The starting design is a 67-residue minibinder that lays two helices against a patch of helix and loop on its target, an HD domain-containing protein from Pseudomonadota.

Target sequence: MSDTPVSDPVRQELLDIFVGRATRRYGLSDINQLQHALQAAALAETDGAPSATVLASLLHDVGHMIHGLGEDPAARGVDDVHEELGARWLAERFGPAVSEPVRLHVAAKRYLCTVESDYFGKLAPDSVRSLELQGGLMSPDEIAAFRANPFHAEAVRLRRYDEEAKDPRAQTPDFDHYLRHIPACRR

Starting binder sequence: DEEFERRVRRYARRLAEAFGKDEEKRRRFARKMVEKFAELAEARGIKLSRRAIKRVVDEVIREVESQ

Predicted complex (target, then binder):
């Protein structure tokens, strides 16, 4: 049929969301959202993570970018449940190896804060605030349920990249570079 | 034990600092934290009662509020 690759519409959709909308919401916090996504993906790729984990890291905050609650809900004391919204959106486009670590990455933060004493101390101040809005520490029953989920290890892996991806001076490849992982992860 | 109590103090301090001026939210989340630490202590066999955990948390919050 065609000798040239047909662009997957998901590629353009993601560019519009992360590059286009980040431009429309331009401000110091909005720049950090794109940089955050790129840094999480870069950490995963440099670590040799599978394509699904690189994409999950790149796209984990997509729920913040597609909701109608305005900028910085956590500063207003609002939990926007971005991980659930984002995971549903991703599940329509990708397999569960992308969507489920994203769905679980907030629970992974709660989990790590509960089971690793050093992890909580390293959280950024905004992560501490959002932790409490998102439910705080896990109960023993919540720990057991999280550990029983087949994607819990990848969610923990993603959460570690998420927390590290907060360096305003870090250099990364651009957003388009990471879209090379899409063909391996499409539904 | 002593490590668990140090962890309770650290968590309470960072929570109090994170919510700063919002005393109502700070107190609400402190109560939830006491219940969760009490559940964790019980599950791990740590001999630190809910009442003792609450005293530690309240002490730390008062310290932060006086800053």
């Amino acid at each position: 049929m065609s000798d040239t690759p047909v662009s997957d519409p998901v590629r353009q959709e993601l560019l519009d969301i992360f590059v286009g909308r980040a431009t429309r919401r331009y401000g110091l916090s909005d720049i950090n959202q794109l940089q955050h996504a790129l840094q999480a993906a870069a950490l995963a790729e440099t670590d040799g993570a599978p394509s699904a984990t690189v994409l999950a890291s790149l796209l984990h905050d997509v729920g913040h970018m597609i909701h109608g609650l305005g900028e910085d809900p956590a500063a207003r004391g609002v939990d926007d449940v971005h991980e659930e919204l984002g995971a549903r959106w991703l599940a329509e486009r990708f397999g569960p190896a992308v969507s489920e670590p994203v769905r679980l990455h907030v629970a992974a933060k709660r989990y790590l804060c509960t089971v690793e004493s050093d992890y909580f101390g390293k959280l950024a101040p905004d992560s501490v605030r959002s932790l409490e809005l998102q439910g705080g520490l896990m109960s023993p029953d919540e720990i057991a349920a999280f550990r029983a989920n087949p994607f819990h290890a990848e969610a923990v892996r993603l959460r570690r990249y998420d927390e590290e991806a907060k360096d305003p001076r870090a250099q990364t490849p651009d957003f388009d570079h990471y879209l090379r992982h899409i063909p391996a992860c499409r539904r | 034990d002593e490590e668990f109590e140090r962890r309770v103090r650290r968590y309470a301090r960072r929570l109090a600092e994170a919510f700063g001026k919002d005393e109502e939210k700070r107190r609400r989340f402190a109560r939830k934290m006491v219940e969760k630490f009490a559940e964790l202590a019980e599950a791990r066999g740590i001999k630190l009662s809910r009442r003792a955990i609450k005293r530690v948390v309240d002490e730390v919050i008062r310290e932060v509020e006086s800053q």

All structures and binding outcomes here are computed predictions, with no experimental measurement behind them.

On the binder's first helix, R7, R10 and R14 hydrogen-bond to the target backbone between C113 and L123. Binder Y11 sits among target F120, L131, E132 and L137, while binder L15, A18 and F19 cover the target helix bearing V128, R129 and E132. From the second helix, F29 meets target E132, K36 and F37 meet the target loop around L137, and L40, A43 and R44 lie near target T114 and P140.

K25Q, in the binder's second helix, is predicted to strengthen binding. The lysine only grazes target R76 and G77, and the glutamine makes no lasting contact. Removing a positive charge near R76 may ease some repulsion, but no new interaction explains the gain. This design becomes the current lead.

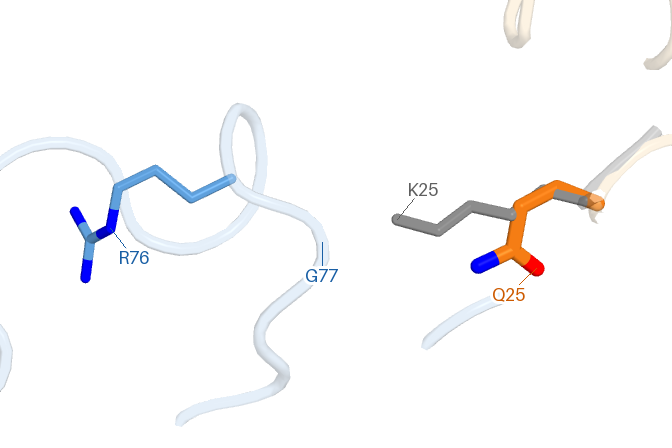
K25Q beside target R76 and G77, with the old side chain gray, the new one orange and target residues blue. The close-ups each come from a single predicted structure, whose polar contacts are dashed; the discussion ignores those that don't recur across predictions.

What K36E produces is much weaker predicted binding. Although close to the like charge of target R110, the lysine hydrogen-bonds to the backbone of target G135 and L137 and rests against L137. Glutamate cannot donate hydrogen bonds to backbone carbonyls, and instead forms a salt bridge with target R129. The binder shifts, its R14 loses the bond to target F120, and its L15 and F19 leave target E132. The lysine, which stays, appears to help hold the binder in register.

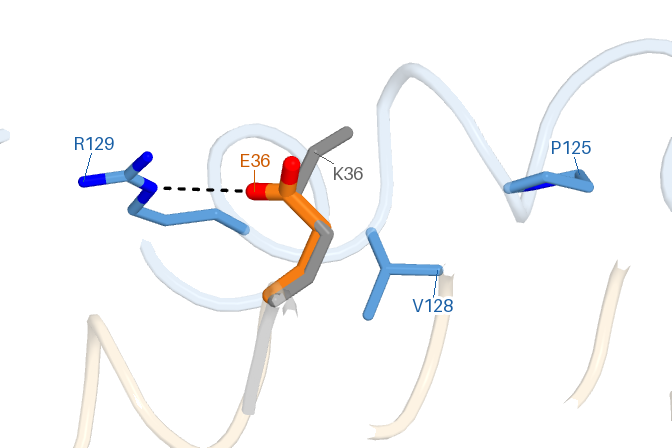
K36E with target P125, V128 and R129, the old binder laid onto the new pose.

The next design makes two replacements, F19Y and F29I, and the predicted outcome is a steep decline. In the current lead, these rings converge on target E132 from separate helices, with F19 also touching target R129. The variant cannot be placed reliably on the target. The added hydroxyl, the lost ring or both could be responsible, and neither replacement is kept.

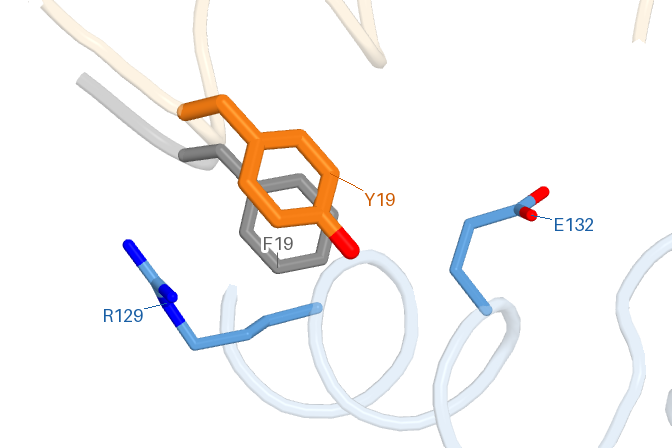
F19Y with target R129 and E132.

Modelling places F19L below the current lead. Phenylalanine lies against target R129 and E132, whereas leucine finds no stable partner. Both are hydrophobic, so the ring's reach and flat face probably matter for covering those long target side chains. F19 stays.

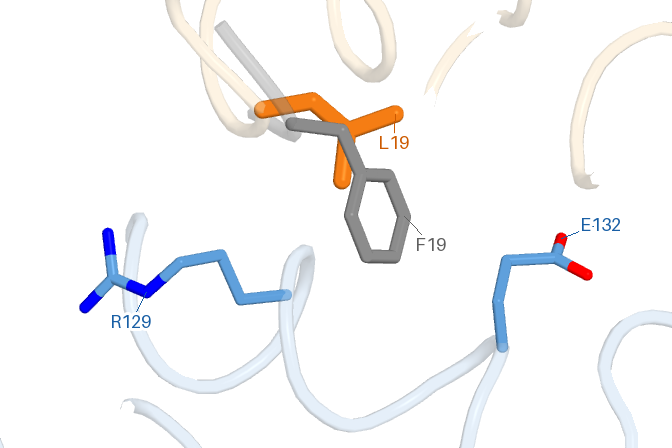
F19L with target R129 and E132.

Variant F37P is predicted to lower affinity sharply. The phenylalanine, on the second helix, makes a hydrophobic contact with target L137; with proline, no dependable binding arrangement emerges. Proline removes both the ring and the backbone NH used in helical hydrogen bonding, so it may disrupt the helix as well as the contact. It is dropped.

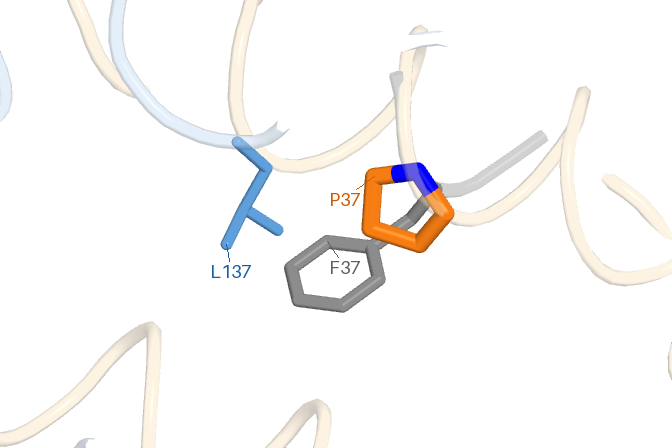
F37P with target L137.

The modelling suggests that Y11F with L15I greatly loosens binding relative to the current lead. Binder Y11 nestles against target F120, L131 and L137 and hydrogen-bonds to target E132, which binder L15 also touches. Phenylalanine lacks the bonding hydroxyl, and isoleucine branches nearer the backbone than leucine. The variant's position on the target is uncertain, the two effects cannot be separated, and the lead is unchanged.

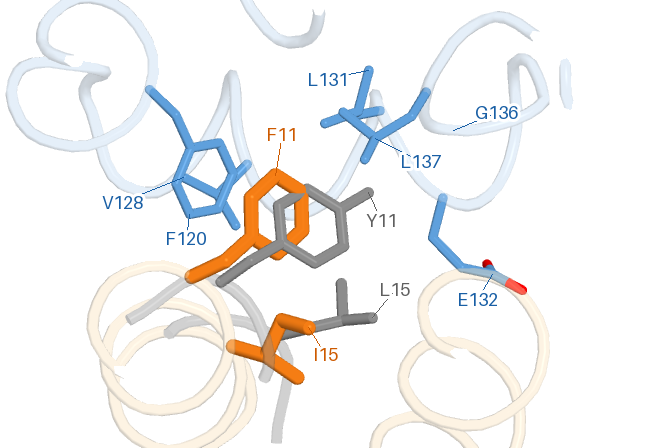
Y11F and L15I with target F120, V128, L131, E132, G136 and L137.

L15F on its own is predicted to weaken binding severely. Leucine fits against target E132, but the phenylalanine design has no well-defined docking. The likely reading is that this spot on the first helix has little room for a larger, rigid side chain. L15 is retained.

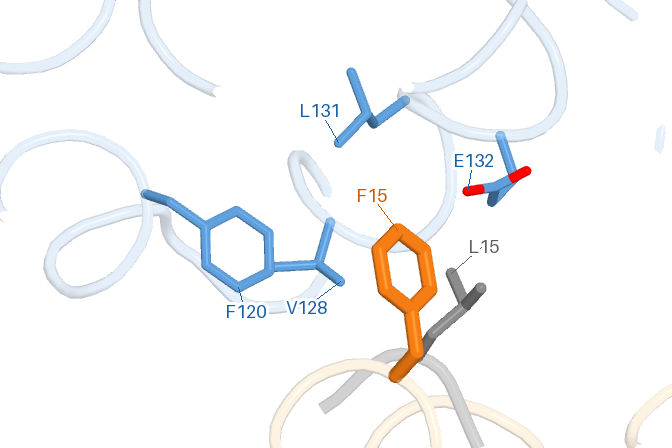
L15F with target F120, V128, L131 and E132.

Together, E39R and A43V produce far weaker computed binding. On the second helix, E39 brushes target S139 and P140, and A43 sits directly against P140. After the change, the model cannot settle on a convincing complex. Valine may crowd the proline, or the charge reversal may be unwelcome, and both are left behind.

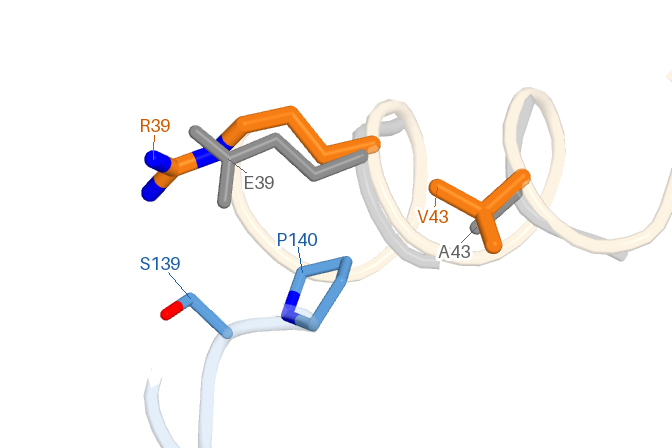
E39R and A43V with target S139 and P140.

With F19H, the expected outcome for binding is a large decline. The phenylalanine's contacts with target R129 and E132 give way to a complex too uncertain to interpret. Histidine is aromatic but smaller and more polar. Taken with the leucine result, this suggests that position 19 needs a ring that is both sizeable and nonpolar, and phenylalanine remains.

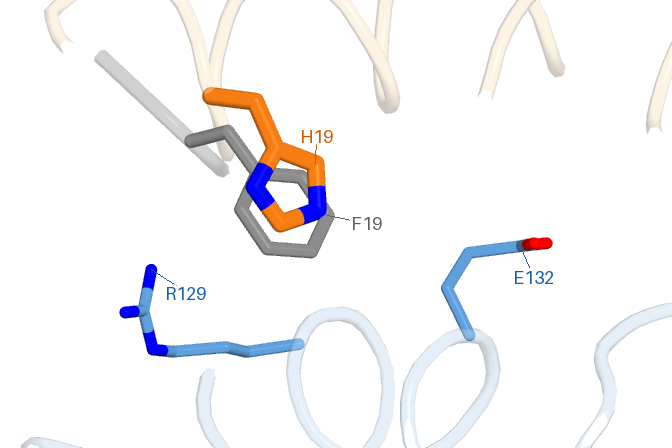
F19H with target R129 and E132, the variant laid onto the earlier design's pose.

The prediction for R10L places it above the current lead. In that lead, the arginine only skims target S117, F120 and G121, without the backbone hydrogen bond it had at the start. Leucine settles against the F120 ring, and trading a loosely held charge for a hydrophobic contact plausibly explains the gain. R10L is carried forward with K25Q.

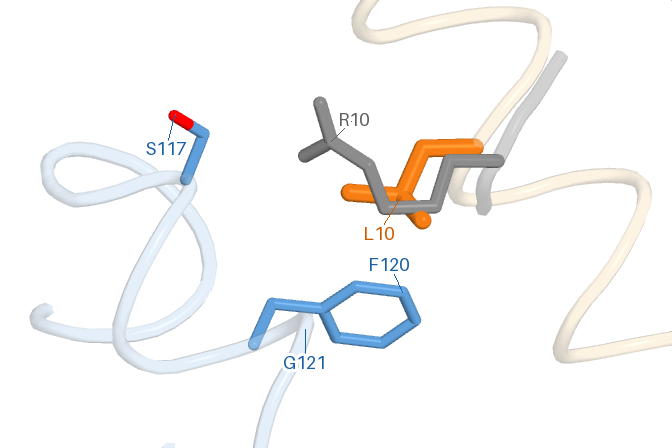
R10L with target S117, F120 and G121.

Variant M33Y is computed to be strongly affinity-lowering. The methionine, on the second helix, hardly reaches target E132, while tyrosine hydrogen-bonds to it and presses against both E132 and L137. Elsewhere, however, binder R14, F19 and F29 lose their respective contacts with target V128, R129 and L133. The bulkier residue seems to make its contacts at its neighbours' expense, so M33 stays.

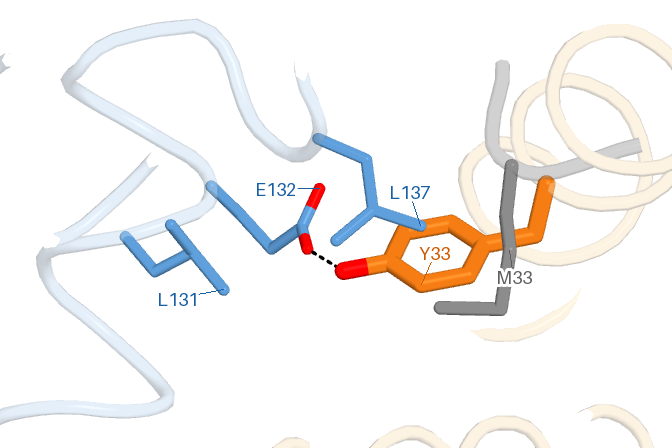
M33Y with target L131, E132 and L137.

The modelled complex suggests that Y11H with K32R tightens binding greatly. Histidine keeps the tyrosine's contacts with target F120 and L137, but gives up the packing and backbone hydrogen bond that Y11 makes with target C113 in the current lead. Binder K32 has no steady partner, whereas arginine forms a salt bridge with target E132, hydrogen-bonds to the backbone of E132 and G135, and lies against G135. Binder K36 also gains a salt bridge with target E142, and binder A18 moves from target V128 to R129. Arginine's broad guanidinium group suits a carboxylate flanked by carbonyls, but neither replacement is tested alone, so the credit belongs to the pair. Both enter the current lead.

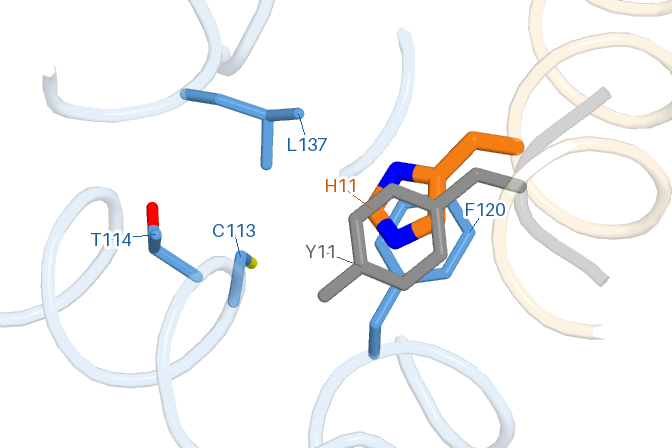
Y11H with target C113, T114, F120 and L137.

R7I, on the first helix, leaves predicted binding about as it is. Isoleucine keeps the contact with target S117 but loses the arginine's hydrogen bonds to the backbone of target C113 and T114. Binder R44 picks up a bond to the T114 backbone, which may compensate. The current lead keeps R7.

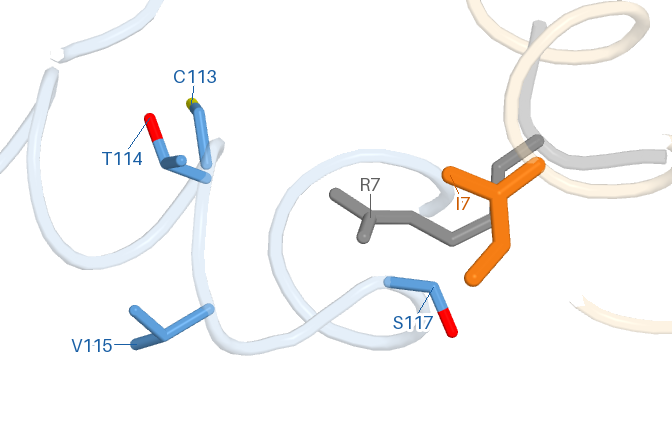
R7I with target C113, T114, V115 and S117.

What R44Y produces is weaker modelled binding. In the current lead, this second-helix arginine only just reaches target T114. Tyrosine hydrogen-bonds to the backbone of target M138 and lies on S139 and P140, and the binder shifts. Its A18 and L40 gain contacts with target P125 and L137, respectively, but its R7 leaves target S117, and target E132 loses both the F19 contact and the R32 salt bridge. Those losses apparently outweigh the gains, and R44 stays.

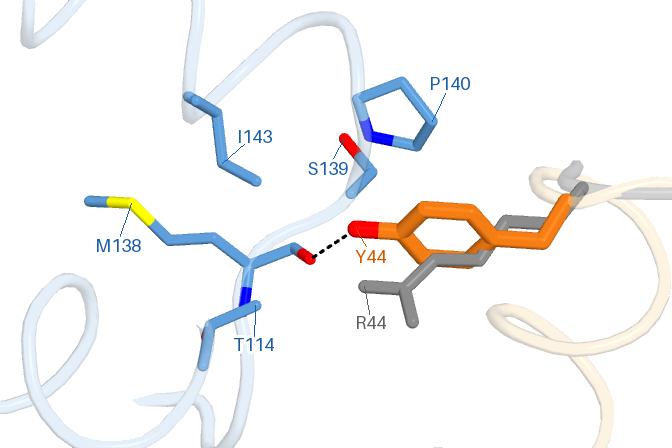
R44Y with target T114, M138, S139, P140 and I143, the old binder laid onto the new pose.

R7T and H11F are made together, and the predicted outcome is a decline. Threonine loses the arginine's bonds to the backbone of target C113 and T114 and scarcely reaches S117. Phenylalanine touches target F120 and L137, as histidine does. The visible losses are at position 7, but isoleucine gave up the same hydrogen bonds without evident cost, so the cause remains unresolved. Neither replacement is kept.

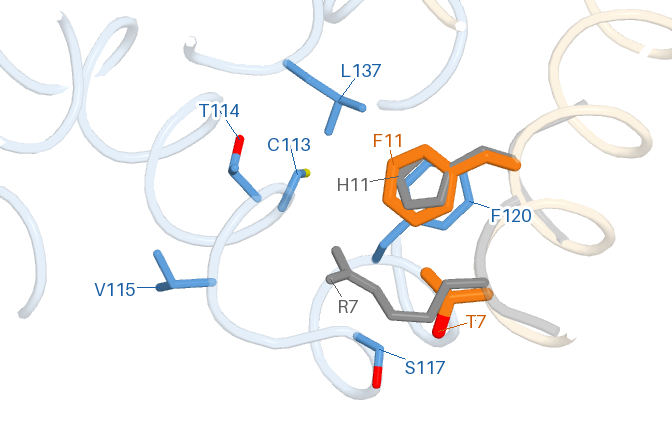
R7T and H11F with target C113, T114, V115, S117, F120 and L137.

The best design overall carries R10L, Y11H, K25Q and K32R. It is predicted to bind far better than the starting design, and its interface is modelled with confidence.

Final binder sequence: DEEFERRVRLHARRLAEAFGKDEEQRRRFARRMVEKFAELAEARGIKLSRRAIKRVVDEVIREVESQ

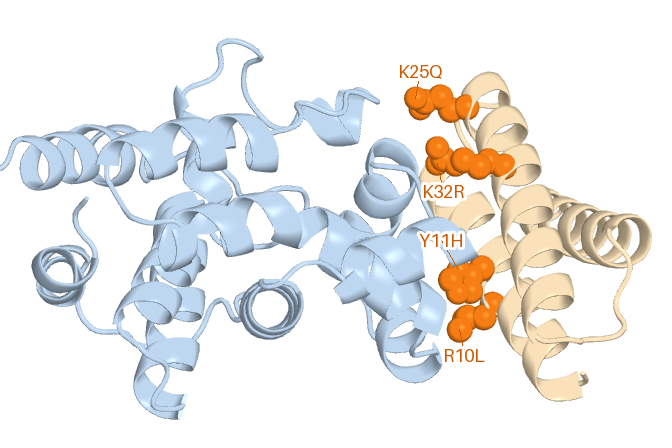
The whole final complex, with the target pale blue, the binder pale orange and side chains that differ from the start as orange spheres.

For this target, the predictions favor close-fitting packing supported by basic side chains that reach exposed backbone. Target F120 and L137 are covered by binder L10, H11 and F37, while the target helix around E132 takes leucine at binder position 15 and phenylalanines at 19 and 29. Binder E39, L40 and the small A43 surround target P140. Among the polar contacts, binder R14 holds the backbone of target F120 and L123, and binder K36 holds that of G135 and L137 while pairing with E142. Binder R32, favored in combination with H11, engages target E132 and G135. Neutral glutamine is preferred to lysine at binder position 25, and position 7 accepts isoleucine as well as arginine.

The predictions argue against an acidic residue at binder position 36, proline at 37, a smaller or more polar side chain at 19, and the aromatic replacements tried at 15, 33 and 44. They also disfavor new contacts that come at the cost of the existing fit along target V128 to L133.